How does a binder grip a surface that is part oil and part charge? This site on a bacterial DndE family protein is largely helical, with aliphatic and aromatic side chains lying among charged ones. A binder has to cover the nonpolar groups without burying a charge that has no partner. Ours is a nanobody, numbered sequentially along its chain, as is the target. Every structure here is modelled, and every effect on binding is a computational judgment of the interface rather than a measurement.

Target: MNYLPNEIVLSVKTTHKFSYIKQKVGITPNIMARIAILKALELDLKPSNLETPESLNQKIPRDIAFGDYSDIFNFGIKEYIDNHSYTGDITELITNLIETGSYKIGNFKKYQDLETSL

Starting nanobody: EVQLVESGGGLVQAGDSLRLSCTASGRTLRFSLVAWFRQAPGKEREFVSVIIVLGGITDYADSVRGRFSISADSAKNTVYLQMNSLKPEDTAVYYCAVPSLTDDILRGGRAKFSHWGQGTQVTVSS

Modelled complex:
């Protein structure tokens, strides 16, 4: 089953953070979204403990967000859903995973700082 | 550049278990897609399992799902393949592989595996 929505949605706050990172280090928002999802999955928080956005902004098409990694991200989302018995909206889940990961990623201004931000 | 070393292969009987290790030097695996492939004599190399180490996301070929388990120990820069309920059909040289830095999942690349270990032989007798 394909759990990945046609678009992923970033909050205003996360859109601004990823734009800042792009300007300073060149990592694009679609790559930062992958990193944020992976960080949130590493934390393995209950759905009720995920950060939720105050307002939504940037949309990124699925193909741009995940590239050729869509199948493995789909499996990771399925595993999270199953492990936590999540029954809510999946687009909302992915937004909340991104918000959570974005919150946990430290600010950085140089590419070499990426490892320490995570 | 990254160097990968597989270990843990051997000769075992059907039904036995083996644990393969893939240890990297020259690059941390924490931010990598790491895959296991295998190649039996006279056959094409085939996908076995993959992990995105950050986040712990895994996937498996249908032929091994439920029998094999992939995991990682980021502190040891090592990925493992636990192989249970081994069958003679699992006999192969097992390779671990990672994409180049430019093709890796966290750096915007596509999933092309360009760096391979030397392989470790697994032989399962009836």
């Amino acid at each position: 089953m394909n759990y990945l929505p046609n678009e992923i949605v970033l909050s205003v706050k996360t859109t601004h953070k990823f734009s800042y990172i792009k300007q300073k280090v060149g990592i694009t928002p679609n790559i930062m979204a992958r990193i944020a999802i992976l960080k949130a999955l590493e934390l393995d928080l209950k759905p009720s403990n995920l950060e939720t956005p105050e307002s939504l902004n940037q949309k990124i098409p699925r193909d741009i967000a995940f590239g050729d990694y869509s199948d493995i991200f789909n499996f990771g989302i399925k595993e999270y859903i199953d492990n936590h018995s999540y029954t809510g909206d999946i687009t909302e889940l992915i937004t909340n995973l991104i918000e959570t990961g974005s919150y946990k990623i430290g600010n950085f201004k140089k590419y070499q700082d990426l490892e320490t931000s995570l | 550049e990254v160097q990968l070393v597989e270990s843990g292969g051997g000769l075992v009987q059907a039904g036995d278990s083996l644990r393969l290790s893939c240890t990297a030097s020259g690059r941390t695996l924490r931010f990598s897609l790491v895959a296991w492939f295998r190649q039996a004599p006279g056959k094409e190399r085939e996908f076995v399992s993959v992990i995105i180490v950050l986040g712990g996301i895994t996937d498996y070929a249908d032929s091994v799902r439920g029998r094999f388990s992939i995991s990682a120990d980021s502190a040891k820069n090592t990925v493992y393949l636990q192989m249970n309920s081994l069958k003679p059909e699992d006999t192969a040289v097992y390779y671990c592989a990672v994409p180049s830095l430019t093709d890796d999942i966290l750096r915007g690349g596509r999933a092309k595996f360009s760096h391979w270990g030397q392989g470790t032989q697994v032989t399962v007798s009836s």

The nanobody's CDR1 reaches the target's Glu42, Glu115 and Leu118. CDR2 covers the target's Leu38 and Ile72, while CDR3 runs past its Tyr69, Ile35 and Tyr111. Each design is compared with the baseline, the best sequence so far, and every replacement is in the binder.

## Design 1: L54K

Leu54, in CDR2, rests against the target's Leu38. Is the L54K variant predicted to retain less affinity than the baseline?

Result: Yes, it retains less. The variant has no reliably modelled placement on the target. Lysine probably covers a leucine less well, and it brings a positive charge near the target's Lys39. Leu54 stays.

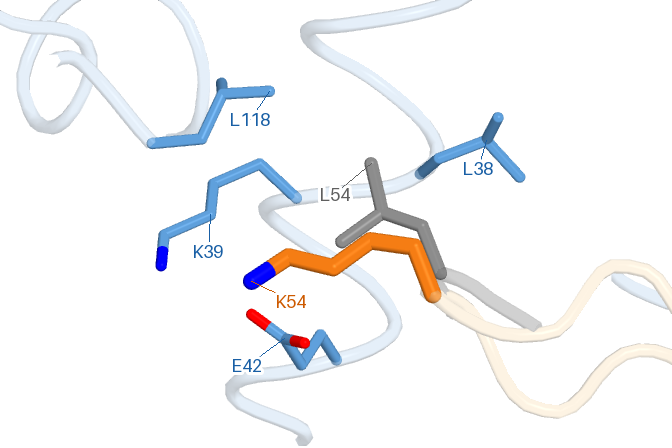
L54K laid onto the baseline pose near the target's Leu38, Lys39, Glu42 and Leu118, with the old side chain gray, the new one orange and target residues blue. Throughout, dashed lines are the polar contacts of just the one model drawn; some don't hold up in repeat predictions, and the text doesn't count them.

## Design 2: L106G/R107Y

In CDR3, Leu106 touches the target's Ile35, while Arg107 lies against the target's Tyr111 and hydrogen-bonds to it. Is L106G/R107Y worth synthesizing for tighter binding?

Result: No, it is predicted to bind worse, and its position becomes uncertain. Glycine removes a nonpolar side chain and loosens the loop, and tyrosine may not reproduce arginine's hydrogen bond. Either could be responsible, and neither is kept.

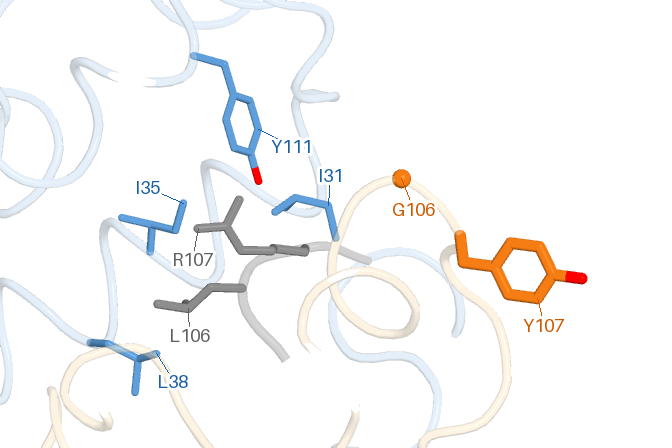
L106G/R107Y laid onto the baseline pose, with the target's Ile31, Ile35, Leu38 and Tyr111.

## Design 3: R30P

Arg30, in CDR1, forms a salt bridge with the target's Glu42 and a hydrogen bond to the backbone of its Leu118, but also sits near its like-charged Lys39. Where does R30P belong: stronger binder, weaker binder or no change?

Result: A weaker binder, by prediction, with no dependable pose. Proline removes the repulsion, but it can make neither polar bond and it constrains the backbone. Those costs apparently outweigh the relief, so Arg30 remains.

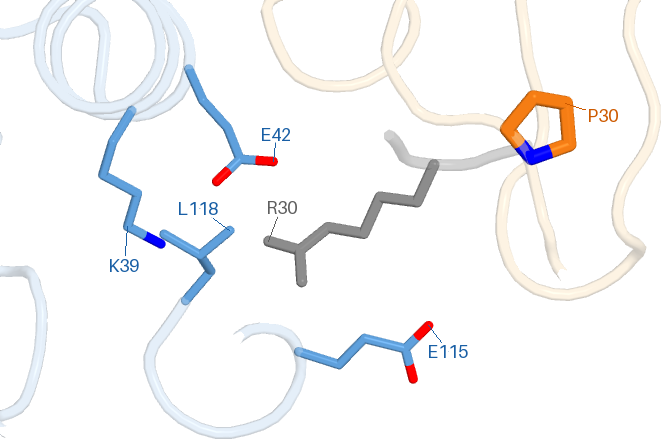
R30P laid onto the baseline pose, with the target's Lys39, Glu42, Glu115 and Leu118.

## Design 4: R30W/L54R

Arg30 bonds to the target's Glu42 and Leu118, and Leu54 covers its Leu38. Does R30W/L54R raise, lower or preserve binding?

Result: It lowers predicted binding, and the complex cannot be modelled with confidence. Tryptophan cannot form the salt bridge, and arginine puts a charge beside a nonpolar partner. Both explanations fit the earlier single replacements, but we cannot divide the blame. The baseline stands.

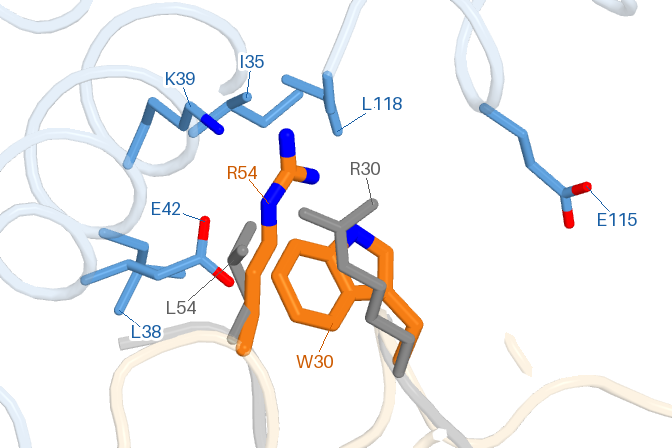
R30W/L54R laid onto the baseline pose, with the target's Ile35, Leu38, Lys39, Glu42, Glu115 and Leu118.

## Design 5: L101I

Leu101, in CDR3, has no consistent contact with the target. Would L101I make the binder better?

Result: Probably yes; predicted binding improves. Ile101 also stays clear of the target, although the binder's Ile57 gains a contact with the target's Phe73. Branching closer to the backbone might adjust the loop, but the contacts do not establish a cause. L101I joins the baseline.

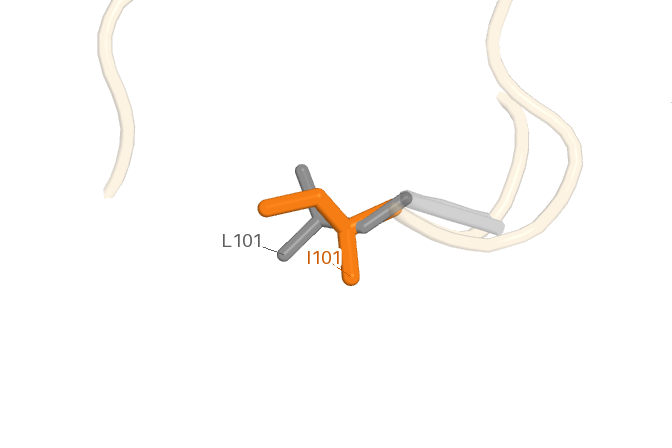
L101I, with no target residue close enough to be drawn.

## Design 6: I57Y

Ile57, in CDR2, nestles among the target's Leu38, Leu41, Ile72, Phe73 and Gly76. Will I57Y let the binder engage the target more strongly?

Result: No, the prediction is for much weaker engagement, with no trustworthy pose. This nonpolar hollow seems to suit a compact, branched side chain. Tyrosine's long, rigid ring and polar hydroxyl probably do not fit, and Ile57 stays.

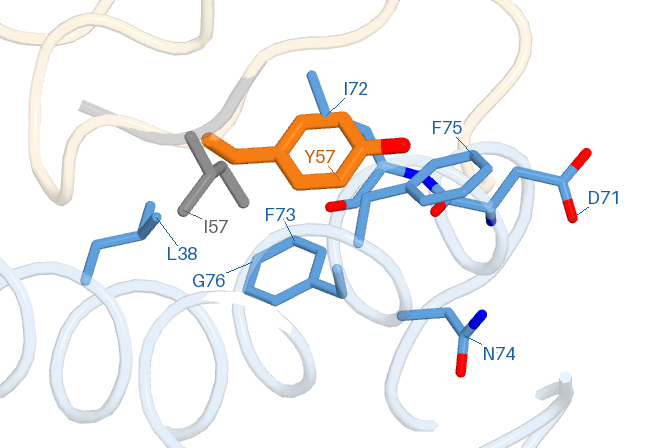
I57Y laid onto the baseline pose, with the target's Leu38 and Asp71 through Gly76.

## Design 7: L54R/D104R

Leu54 meets the target's Leu38, and Asp104, in CDR3, only grazes its Tyr69. Is L54R/D104R predicted to retain less affinity than the baseline?

Result: Yes, far less, and its placement is unresolved. A positive charge at position 54 again accompanies a loss, but the charge reversal at 104 could also contribute. Both are dropped.

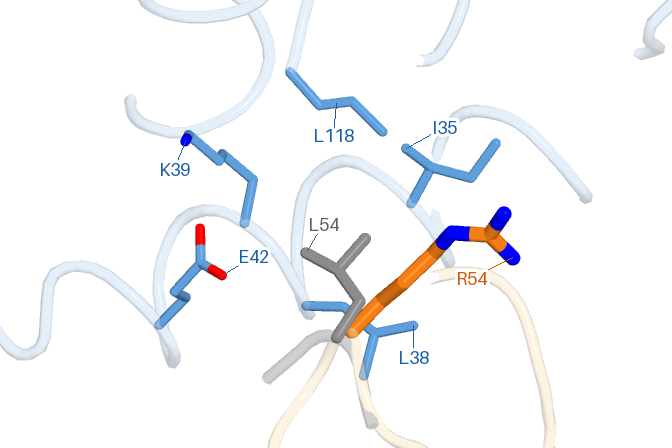
L54R laid onto the baseline pose, with the target's Ile35, Leu38, Lys39, Glu42 and Leu118.

## Design 8: T58S

Thr58, in CDR2, makes only glancing contact with the target's Ile72 and Phe75. Is T58S worth synthesizing for tighter binding?

Result: Yes, likely worth it, as the predicted gain is large. Ser58 touches the same residues just as lightly, and the binder's Ile105 even loses a backbone hydrogen bond to the target's Tyr69. The contacts do not explain the gain, though shedding a methyl group might let CDR2 settle differently. T58S is carried forward.

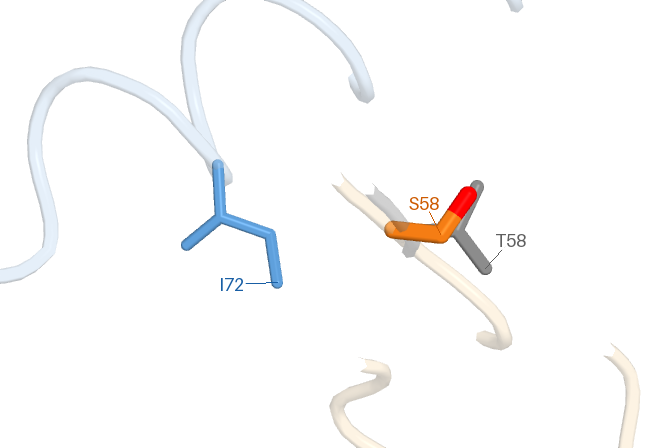
T58S beside the target's Ile72.

## Design 9: D103F/R110K

In the current baseline, CDR3's Asp103 just brushes the target's Tyr69, and Arg110 skims its Asp68 and Tyr69. Where does D103F/R110K belong: stronger binder, weaker binder or no change?

Result: A stronger binder, by prediction. Phe103 lies against the target's Leu114, Glu115 and Leu118, while Lys110 keeps only a faint contact with Asp68. The binder's Asp104 gains backbone and side-chain hydrogen bonding with the target's Tyr69, and Ile105 gains a backbone bond to its Arg34.

A ring covering exposed leucines is a plausible source of the gain, but this design cannot separate the replacements. Both enter the baseline.

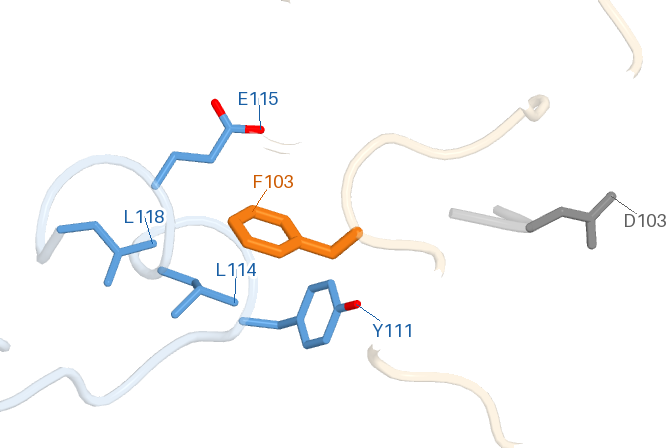
D103F, with the old binder laid onto the new pose, beside the target's Tyr111, Leu114, Glu115 and Leu118.

## Design 10: G56W

Gly56, in CDR2, makes no lasting contact with the target. Does G56W raise, lower or preserve binding?

Result: It lowers predicted binding sharply. Trp56 finds no steady partner either. Elsewhere, the binder's Val50 gains contact with the target's Ile72, Ile57 with Leu41, and Gly109 a backbone hydrogen bond to Tyr69. Those additions do not account for a loss; perhaps the turn needs glycine's backbone freedom. Gly56 is retained.

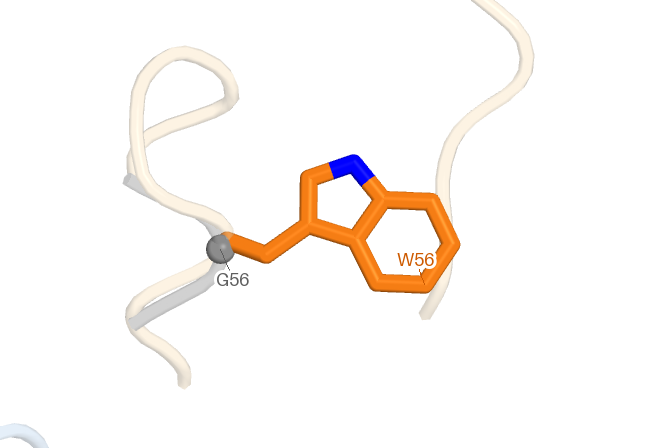
G56W, with no target residue close enough to be drawn.

## Design 11: G55A

Gly55, in the same turn, lightly touches the target's Leu38, Leu41 and Glu42. Would G55A make the binder better?

Result: Probably not; it looks far worse in the prediction and has no well-defined pose. Even a methyl group may crowd the target's helix here, or the turn may need backbone angles that alanine disfavors. Gly55 stays.

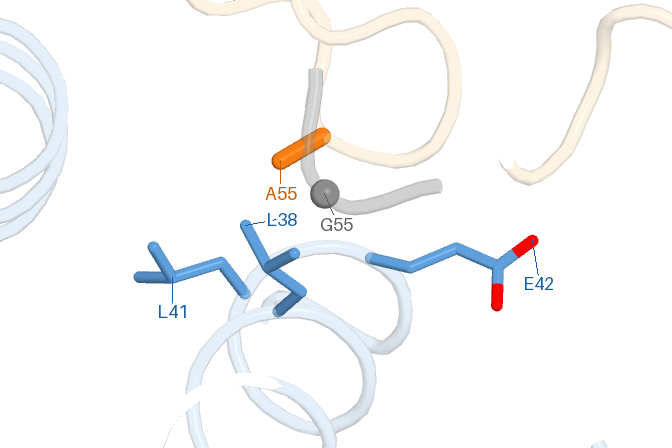
G55A beside the target's Leu38, Leu41 and Glu42.

## Design 12: I57Y/D104Y

Ile57 now contacts the target's Leu38, Ile72, Phe73 and Gly76, and Asp104 hydrogen-bonds to its Tyr69. Will I57Y/D104Y let the binder engage the target more strongly?

Result: No, much less strongly by prediction, and the docking is uncertain. Losing aspartate's hydrogen bond could hurt, but I57Y alone has already caused a large drop, so we learn little about position 104. Neither is adopted.

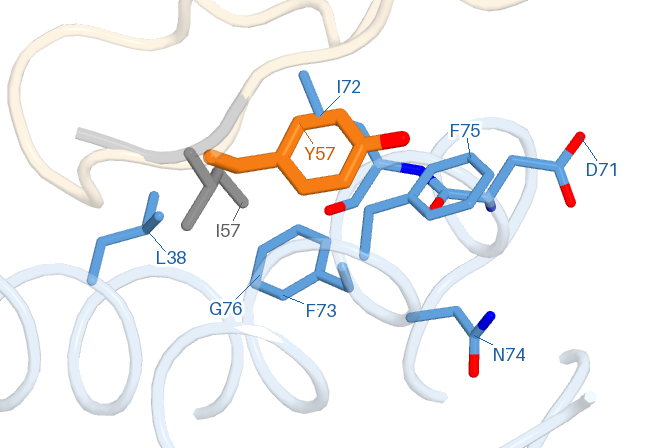
I57Y, from I57Y/D104Y, laid onto the baseline pose with the target's Leu38 and Asp71 through Gly76.

## Design 13: L54F/I57Y

Leu54 and Ile57 share the target's Leu38, and Ile57 also reaches its Ile72, Phe73 and Gly76. Is L54F/I57Y predicted to retain less affinity than the baseline?

Result: Yes, far less, again without a reliable placement. The rings may crowd the patch, but Tyr57 could explain the loss alone, leaving phenylalanine at 54 an open question. The baseline is unchanged.

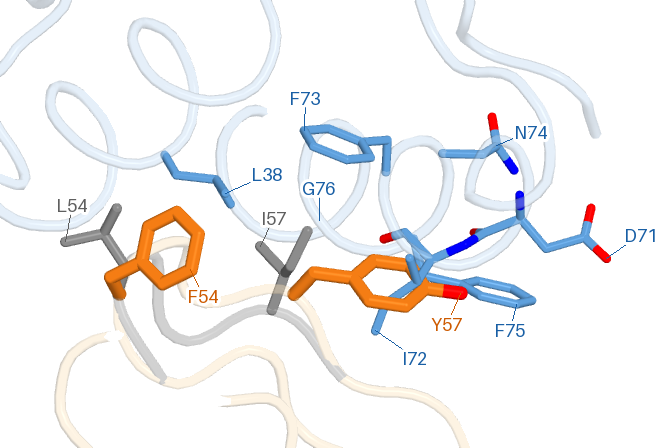
L54F/I57Y laid onto the baseline pose, with the target's Leu38 and Asp71 through Gly76.

## Design 14: I57Y

Ile57 still sits among the target's Leu38, Ile72, Phe73 and Gly76, but the baseline has gained T58S and D103F/R110K since Design 6. Is I57Y alone now worth synthesizing for tighter binding?

Result: No, it is expected to bind far worse, and no convincing pose emerges. Even a smaller neighbor at 58 does not rescue tyrosine, which suggests that the hollow itself sets the limit. Ile57 remains.

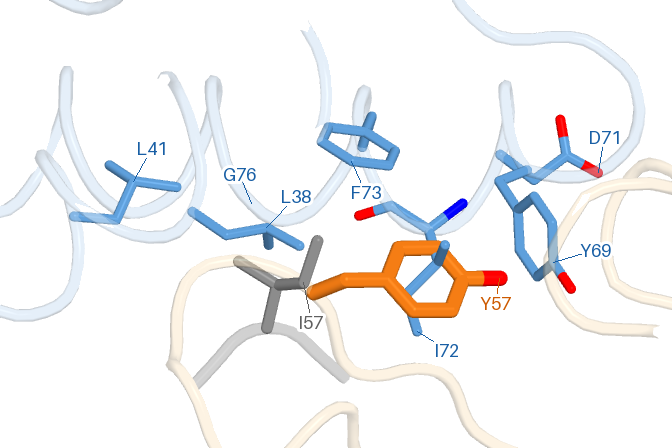
I57Y laid onto the baseline pose, with the target's Leu38, Leu41, Tyr69, Asp71, Ile72, Phe73 and Gly76.

## Design 15: F103I

Phe103 spans the target's Leu114, Glu115 and Leu118. Where does F103I belong: stronger binder, weaker binder or no change?

Result: A much weaker binder, by prediction. Ile103 keeps Leu114 but loses Glu115 and Leu118. Being nonpolar is apparently not enough, since this patch seems to need the ring's reach and breadth. Phe103 stays.

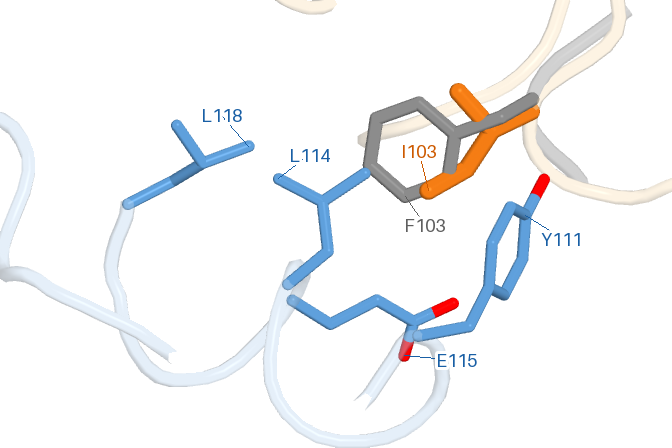
F103I beside the target's Tyr111, Leu114, Glu115 and Leu118.

## What this target wants

The best overall is Design 9, carrying T58S/L101I/D103F/R110K. It is predicted to bind far better than the start, and its interface is modelled with confidence.

Final nanobody: EVQLVESGGGLVQAGDSLRLSCTASGRTLRFSLVAWFRQAPGKEREFVSVIIVLGGISDYADSVRGRFSISADSAKNTVYLQMNSLKPEDTAVYYCAVPSITFDILRGGKAKFSHWGQGTQVTVSS

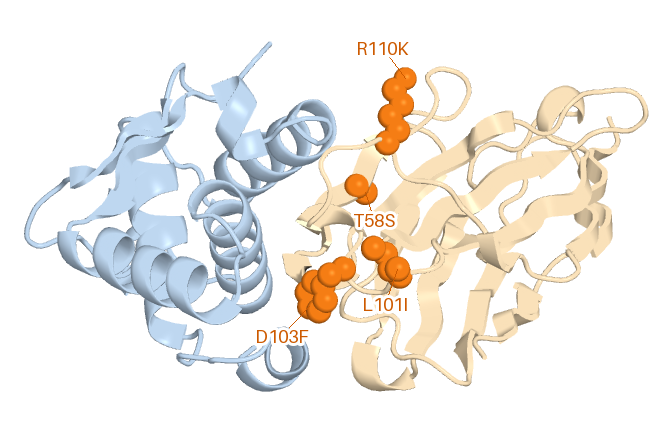
The final complex, with the target pale blue, the binder pale orange and side chains that differ from the start as orange spheres.

The predictions favor nonpolar side chains matched in shape to each patch. Around the target's Leu38 and Ile72, that means the binder's compact Ile57 and uncharged Leu54, joined by Ile52. Across the target's Leu114 and Leu118, it means a broad ring at 103, with the binder's Phe31 alongside.

They also favor keeping Arg30 opposite the target's Glu42. In the final model, the binder's Asp104 and Ile105 hold the target's Tyr69 and Arg34, and Leu106 covers its Ile31, Ile35 and Tyr111, though none of these was tested alone. Ser58 and Ile101 are favored for reasons the contacts leave unclear.

The predictions argue against tyrosine at 57, positive charge at 54, proline at 30, isoleucine in place of Phe103, and added bulk at Gly55 or Gly56.